# Nanobody design against a HigA family antidote protein

The target is an addiction module antidote protein of the HigA family, from the Telluria group.

Target sequence: MRTRLEEIHPGEILLAEFLQPLGLTISQLAQEIEVGQEVLATVVDRREAITADLAQRLGKRFKVSAQFWLNLQAEYDKRMLLGHLLP

Starting nanobody (both chains are numbered sequentially): QVKLEESGGGLVQAGRSLRLSCAASEHLSNFRAMGWFRQAPGKERESVAVITVLVDEISYADSVKGRFTISRDNAKKTLYLQMNSLKPEDTAVYYCAALRARRGIEVSWGQGTQVTVSS

This is the structural model for those sequences.
Amino acid sequence: MRTRLEEIHPGEILLAEFLQPLGLTISQLAQEIEVGQEVLATVVDRREAITADLAQRLGKRFKVSAQFWLNLQAEYDKRMLLGHLLP
Amino acid sequence: QVKLEESGGGLVQAGRSLRLSCAASEHLSNFRAMGWFRQAPGKERESVAVITVLVDEISYADSVKGRFTISRDNAKKTLYLQMNSLKPEDTAVYYCAALRARRGIEVSWGQGTQVTVSS
């Protein structure tokens, strides 16, 4: 077991708070916002960060601001840095 | 490989100021977050100040708010910590750290710079 607590990645929010309640698949969203499926899949899978471009596209699609997504990413990045206090 | 080199530490009387620098081997835009951490003898390493690079969101430890200021100069690839109104409790080795999260989480640390505050 790792000694650090896992932090909530923005992709988890996208999945749990947007995709699942709306019944949207990754494939459907990728098509609607004109990005590759792999771009969304890697974010949902916690492997990649939300970029400024993706934040804009998600903000437009879900009627939230791009800044909403950027703030989630910034909080994740901050907490991950704090979680690496041991070298 | 990312290299971080701290400078600016030293011995200083309480009430005085110091400015720490952290020179990075690459552009600061390559990082998601950077920060200053410190470790006093016999204590655990703690965060002092963190800045998120994409949006410049800043967080400080409660013990340093109003006295310390984190900033960066992208042209010089340097992160700074301005430390005002220093107290003996601020005595520690200060470390610079940077997060890069391209294909996984990678945190780089500097070697540290000693700050000693005498009463």
């Amino acid at each position: 077991m790792r000694t650090r607590l896992e932090e909530i990645h923005p992709g988890e929010i996208l999945l749990a708070e947007f995709l699942q309640p709306l019944g949207l698949t990754i494939s459907q969203l990728a098509q609607e916002i004109e990005v590759g499926q792999e771009v969304l899949a890697t974010v949902v899978d916690r492997r990649e960060a939300i970029t400024a471009d993706l934040a804009q596209r998600l903000g437009k699609r879900f009627k939230v601001s791009a800044q909403f997504w950027l703030n989630l990413q910034a909080e994740y990045d901050k907490r991950m840095l704090l979680g690496h206090l041991l070298p | 490989q990312v290299k971080l080199e701290e400078s600016g530490g030293g011995l200083v009387q309480a009430g005085r100021s110091l400015r720490l620098s952290c020179a990075a081997s690459e552009h600061l835009s390559n990082f998601r977050a950077m920060g200053w951490f410190r470790q006093a003898p016999g204590k655990e390493r703690e965060s002092v100040a963190v800045i998120t690079v994409l949006v410049d969101e800043i967080s400080y430890a409660d013990s340093v708010k109003g006295r310390f200021t984190i900033s960066r100069d992208n042209a010089k690839k340097t992160l700074y910590l301005q430390m005002n109104s220093l107290k003996p409790e601020d005595t520690a080795v200060y470390y610079c750290a940077a997060l890069r999260a391209r294909r996984g989480i990678e945190v780089s640390w500097g070697q540290g710079t000693q700050v000693t505050v005498s009463s």

All structures here are computed, and each effect described comes from a prediction of the interface rather than a measurement.

## CDR1 and CDR2 near target L70, D77 and L81

Round 1 makes A33G and L54S in the starting nanobody, which serves as the reference. A33 in CDR1 rests against target D77 and L81, while L54 in CDR2 only grazes target L70. The pair is predicted to be deleterious. The mutant has no reliable placement on the target. Both mutations remove nonpolar surface and glycine may loosen the backbone, but their effects cannot be separated.

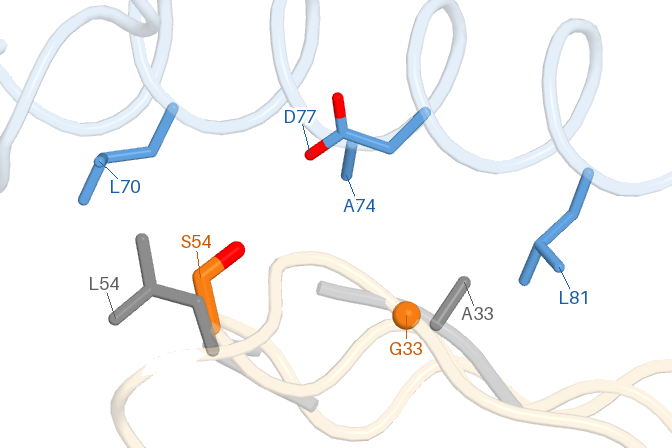
A33G and L54S near target L70, A74, D77 and L81, with old side chains in gray, new ones in orange and target residues in blue. Each close-up shows one of several predicted models, with close polar atoms joined by dashes; the description keeps to bonds found in a majority of the models.

Round 2 tries A33K, replacing the methyl group beside target D77 and L81 with a long, positive side chain. This is predicted to weaken binding greatly, and the complex cannot be modelled with confidence. Although target D77 offers an opposite charge, there is probably too little room for lysine.

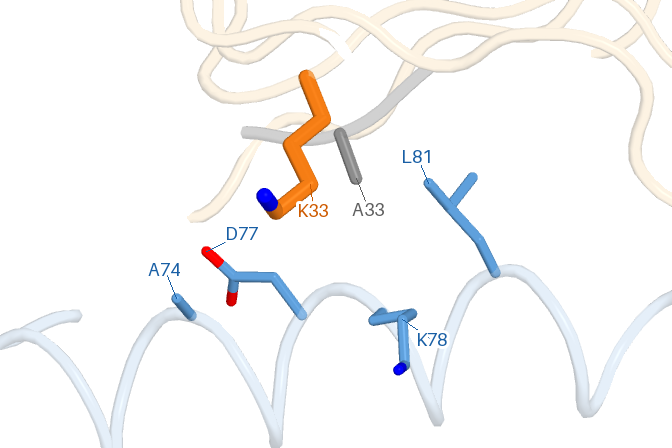
A33K with target A74, D77, K78 and L81.

In round 3, A33L puts an uncharged residue in place of the same alanine against target D77 and L81. It is predicted to be very harmful, and again no dependable binding geometry emerges. Leucine should be chemically compatible with target L81, so size is the likelier problem.

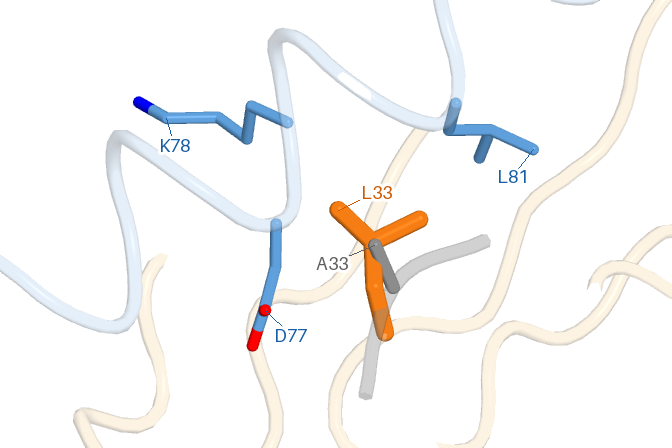
A33L with target D77, K78 and L81.

## CDR3 near target M80 and L81

Round 4 tests A98R, at a position in only faint contact with target L81. The mutation is predicted to be neutral and is not kept. Arginine makes the same marginal contact, which suggests that this side chain has little part in the interface.

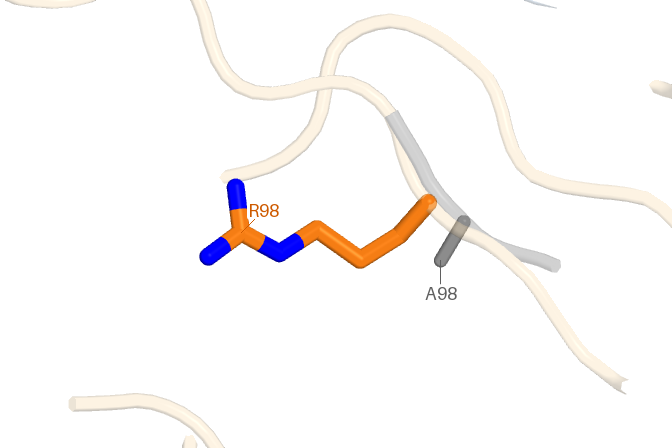
A98R, with no target residue close enough to be drawn.

Round 5 makes L99K, changing a leucine that lies against target D77 and L81. Binding is predicted to weaken sharply, and the mutant's position on the target becomes uncertain. Burying a charge beside target L81 and giving up leucine's nonpolar contact probably cost more than any pairing with target D77 could return.

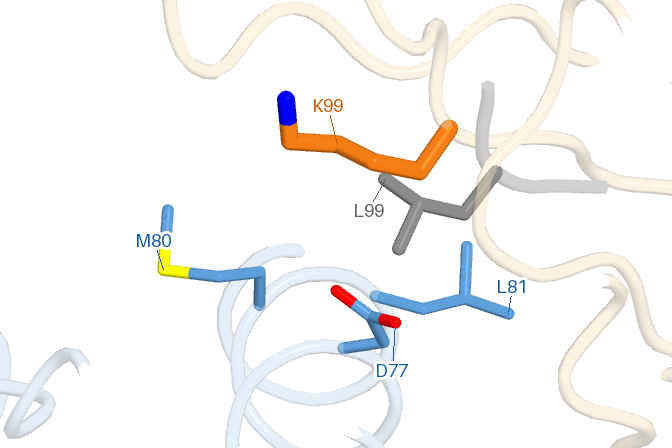
L99K with target D77, M80 and L81.

The mutation in round 6 is I105L, where isoleucine touches target M80 and H84. It is predicted to be beneficial, and this design becomes the reference. Leucine keeps target M80 and trades H84 for Y76. It has the same size as isoleucine but branches farther from the backbone, which may fit the aromatic ring and methionine better.

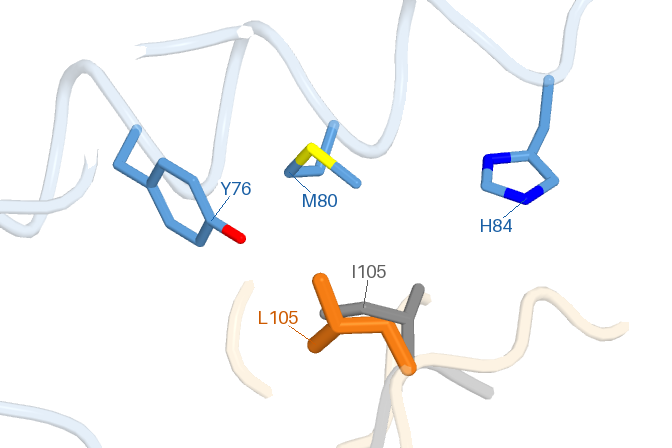
I105L with target Y76, M80 and H84.

## Side chains around target Y76, D77 and K78

Round 7 tries R32K in CDR1. In the reference, the arginine touches target A49 and forms a salt bridge with target D77. The swap is predicted to weaken binding. Lysine still meets target D77, but loses both the salt bridge and the A49 contact. Positive charge alone seems insufficient, and arginine's reach and broad guanidinium group probably matter.

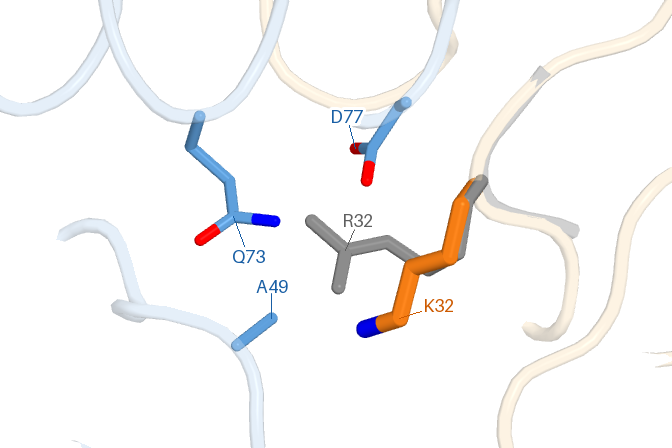
R32K with target A49, Q73 and D77.

Round 8 combines R32N with E57D. R32 contacts target A49 and pairs with D77, whereas E57 in CDR2 just brushes target A74 and E75. Together the mutations are predicted to be harmful. N32 retains only a contact with target D77, without the salt bridge. Binder D57 forms a salt bridge with target K78, and binder S59 gains a hydrogen bond to the same lysine. These gains may fail to cover the loss of arginine, though neither mutation is tested alone.

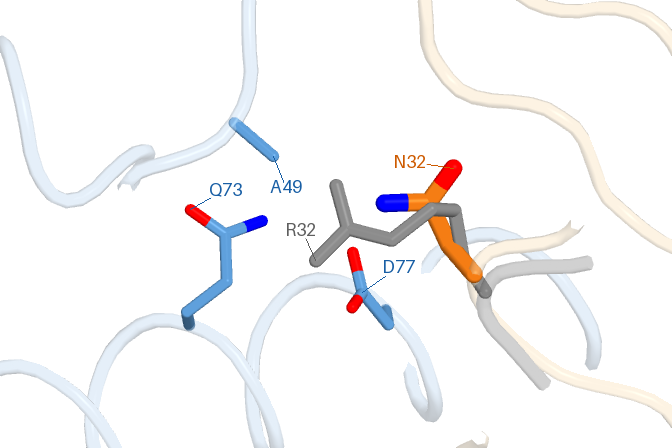
R32N with target A49, Q73 and D77.

Round 9 pairs S59G with L105K. S59 in CDR2 has only a slight contact with target K78, and L105 sits against target Y76 and M80. The combination is predicted to be deleterious. G59 remains peripheral, while K105 keeps target M80 but loses Y76. Elsewhere, binder V50 gains target K78 and L82, and binder E57 gains K78. Binder F37 loses target L82, and binder L99 loses M80 and L81. A charge at 105 may unsettle the nonpolar packing of CDR3, but the glycine could also contribute.

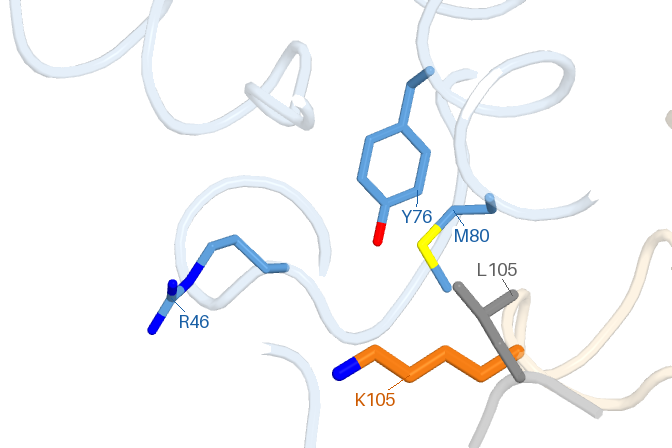
L105K with target R46, Y76 and M80.

## CDR1 and CDR2 along the target helix

Round 10 makes A33V, a modest enlargement of the alanine against target D77 and L81. It is predicted to weaken binding. Valine keeps both contacts, but binder V50 loses target L81 and binder L99 loses M80 and L81. Even this much added bulk appears to hold neighboring side chains away from the helix.

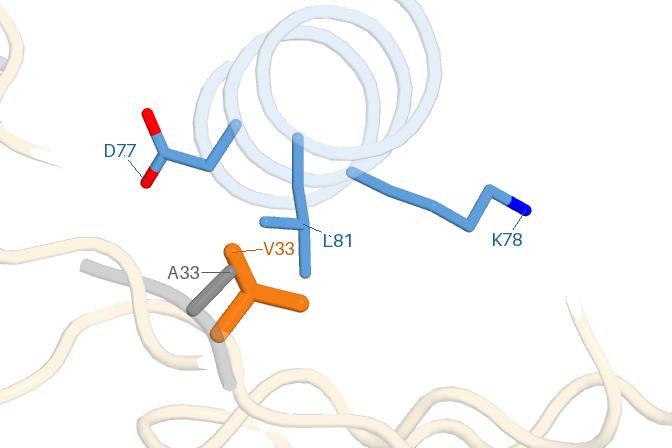
A33V with target D77, K78 and L81.

In round 11, V55I lengthens a CDR2 side chain that leans on target L70. The mutation is predicted to strengthen binding and joins I105L in the reference. Isoleucine reaches target A74 as well as L70. Binder L54 also gains a contact with target Q73, and framework R45 gains one with target L85. The extra carbon probably fills a small nonpolar gap.

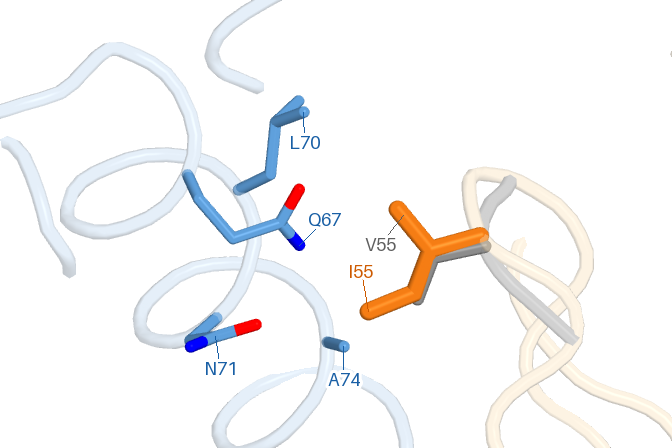
V55I with target Q67, L70, N71 and A74.

Round 12 makes R32S and the reversion I55V. In this reference R32 touches target A49 and D77, and I55 covers target L70 and A74. The pair is predicted to be strongly deleterious. S32 keeps only target D77, and V55 scarcely reaches either of its partners. Binder L54 loses target Q73 and binder L99 loses M80, although binder R102 picks up target E48. The reversion undoes a predicted gain, and shortening residue 32 probably adds to the cost.

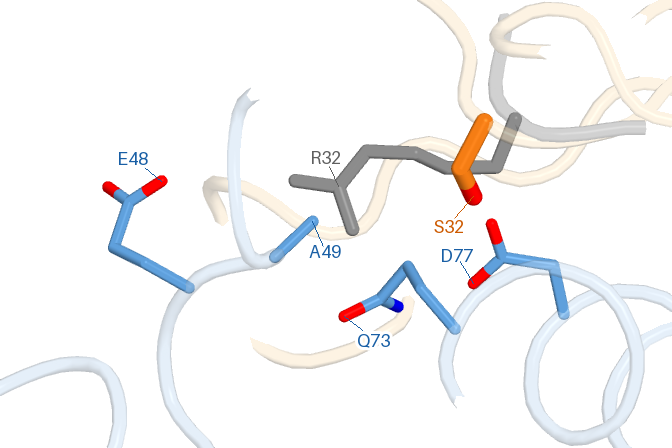
R32S with target E48, A49, Q73 and D77.

Round 13 tests A33Y, setting an aromatic ring where alanine meets target D77 and L81. This is predicted to be highly harmful. No convincing complex is obtained, as with lysine and leucine, which fits a space too tight for large side chains of any kind.

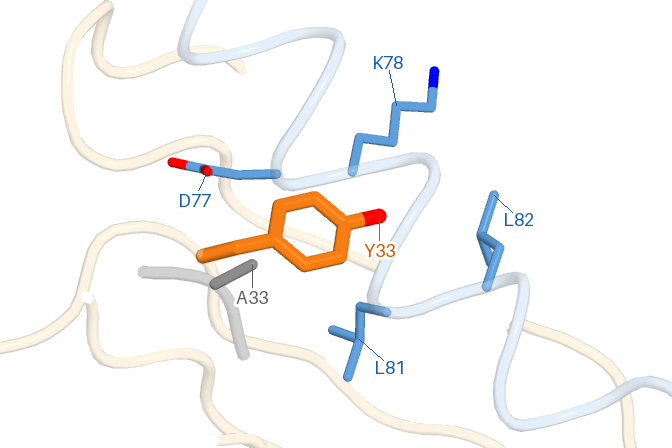
A33Y with target D77, K78, L81 and L82.

## Positions around target L81 and L70

Round 14 combines M34L with R100Y. M34 in CDR1 makes only glancing contact with target L81, and R100 in CDR3 has no consistent target partner. The pair is predicted to be helpful, and both mutations pass into the reference. L34 stays marginal, Y100 likewise finds no lasting partner, and framework R45 loses its packing against target L85. The contacts do not explain the gain. An effect on loop shape is possible, but neither mutation can be credited alone.

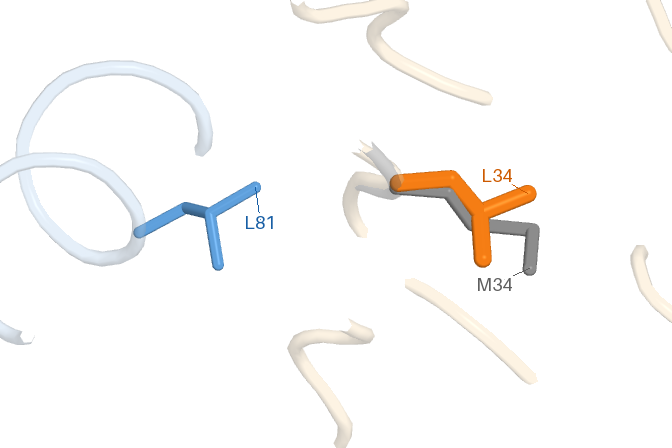
M34L with target L81.

Round 15 makes L34D and I55F. L34 lies at the fringe of target L81, while I55 contacts target L70 and A74. A large loss of binding is predicted. D34 still grazes target L81, F55 keeps L70 but loses A74, and framework R45 regains target L85. Residue 34 usually points into the nanobody core, where a charge would be costly, and phenylalanine may be too bulky at 55. Either or both could be responsible.

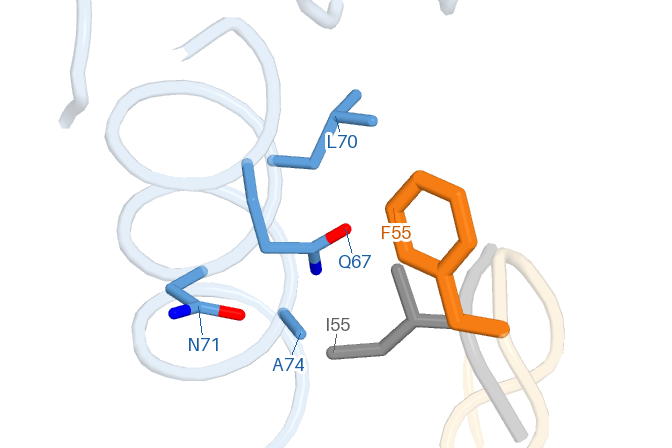
I55F with target Q67, L70, N71 and A74.

Round 16 pairs V50I with I55V. V50 in CDR2 touches target L81, and I55 spans target L70 and A74. The result is predicted to be harmful, so the reference stands. I50 adds contacts with target K78 and L82, and framework R45 again meets target L85, but V55 loses target A74. Since valine at 55 already ranks below isoleucine, the reversion may account for the loss, leaving the effect of V50I unknown.

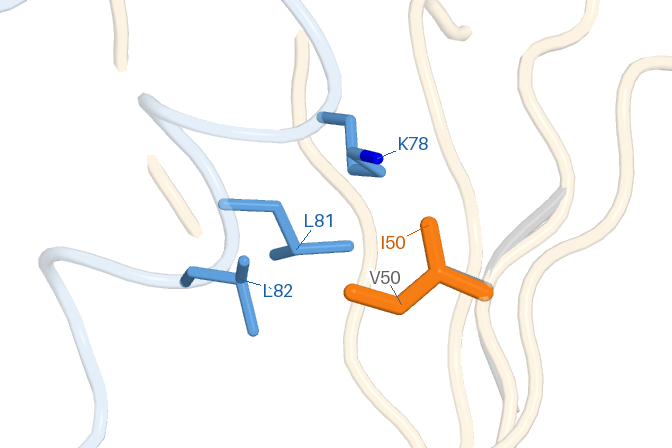
V50I with target K78, L81 and L82.

## The resulting interface

The best design comes from round 14 and carries M34L, V55I, R100Y and I105L. It is predicted to bind much better than the starting nanobody, and its modelled interface is of moderate confidence.

Final sequence: QVKLEESGGGLVQAGRSLRLSCAASEHLSNFRALGWFRQAPGKERESVAVITVLIDEISYADSVKGRFTISRDNAKKTLYLQMNSLKPEDTAVYYCAALYARRGLEVSWGQGTQVTVSS

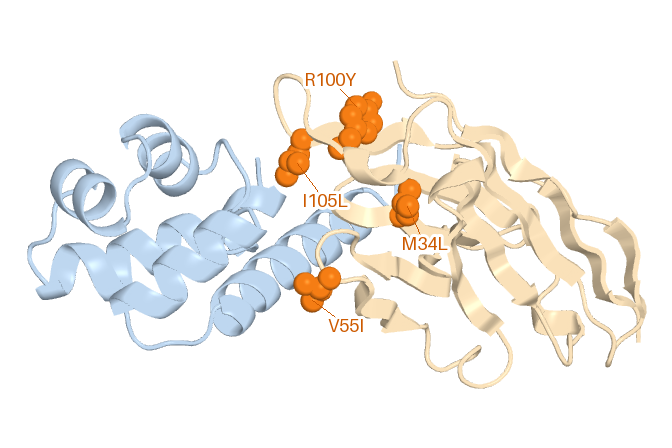
The whole final complex, with the target in pale blue, the binder in pale orange and side chains that differ from the start as orange spheres.

The predictions favor a closely fitted, mostly nonpolar surface along the target helix from L70 to H84. Binder A33, F37, V50, L99 and V107 surround target L81, with F37 also covering target L82 and L85. Position 33 does best as alanine, and position 99 prefers leucine to lysine.

To either side, medium aliphatic residues are favored: isoleucine at binder 55 against target L70 and A74, and leucine at binder 105 against target Y76 and M80. Binder T52 and L54 extend the CDR2 contact to target K78 and Q73. Arginine is the preferred residue at binder 32, where it reaches target A49 and D77. L34 and Y100 are favored as a pair, for reasons the contacts leave open.

The predictions argue against anything larger than alanine at 33, lysine at 99 and replacement of R32. Designs with lysine at 105, or with aspartate at 34 and phenylalanine at 55, also fare worse, though that evidence comes from paired mutations. New contacts with target K78 do not make up for losses elsewhere in any design that gains them.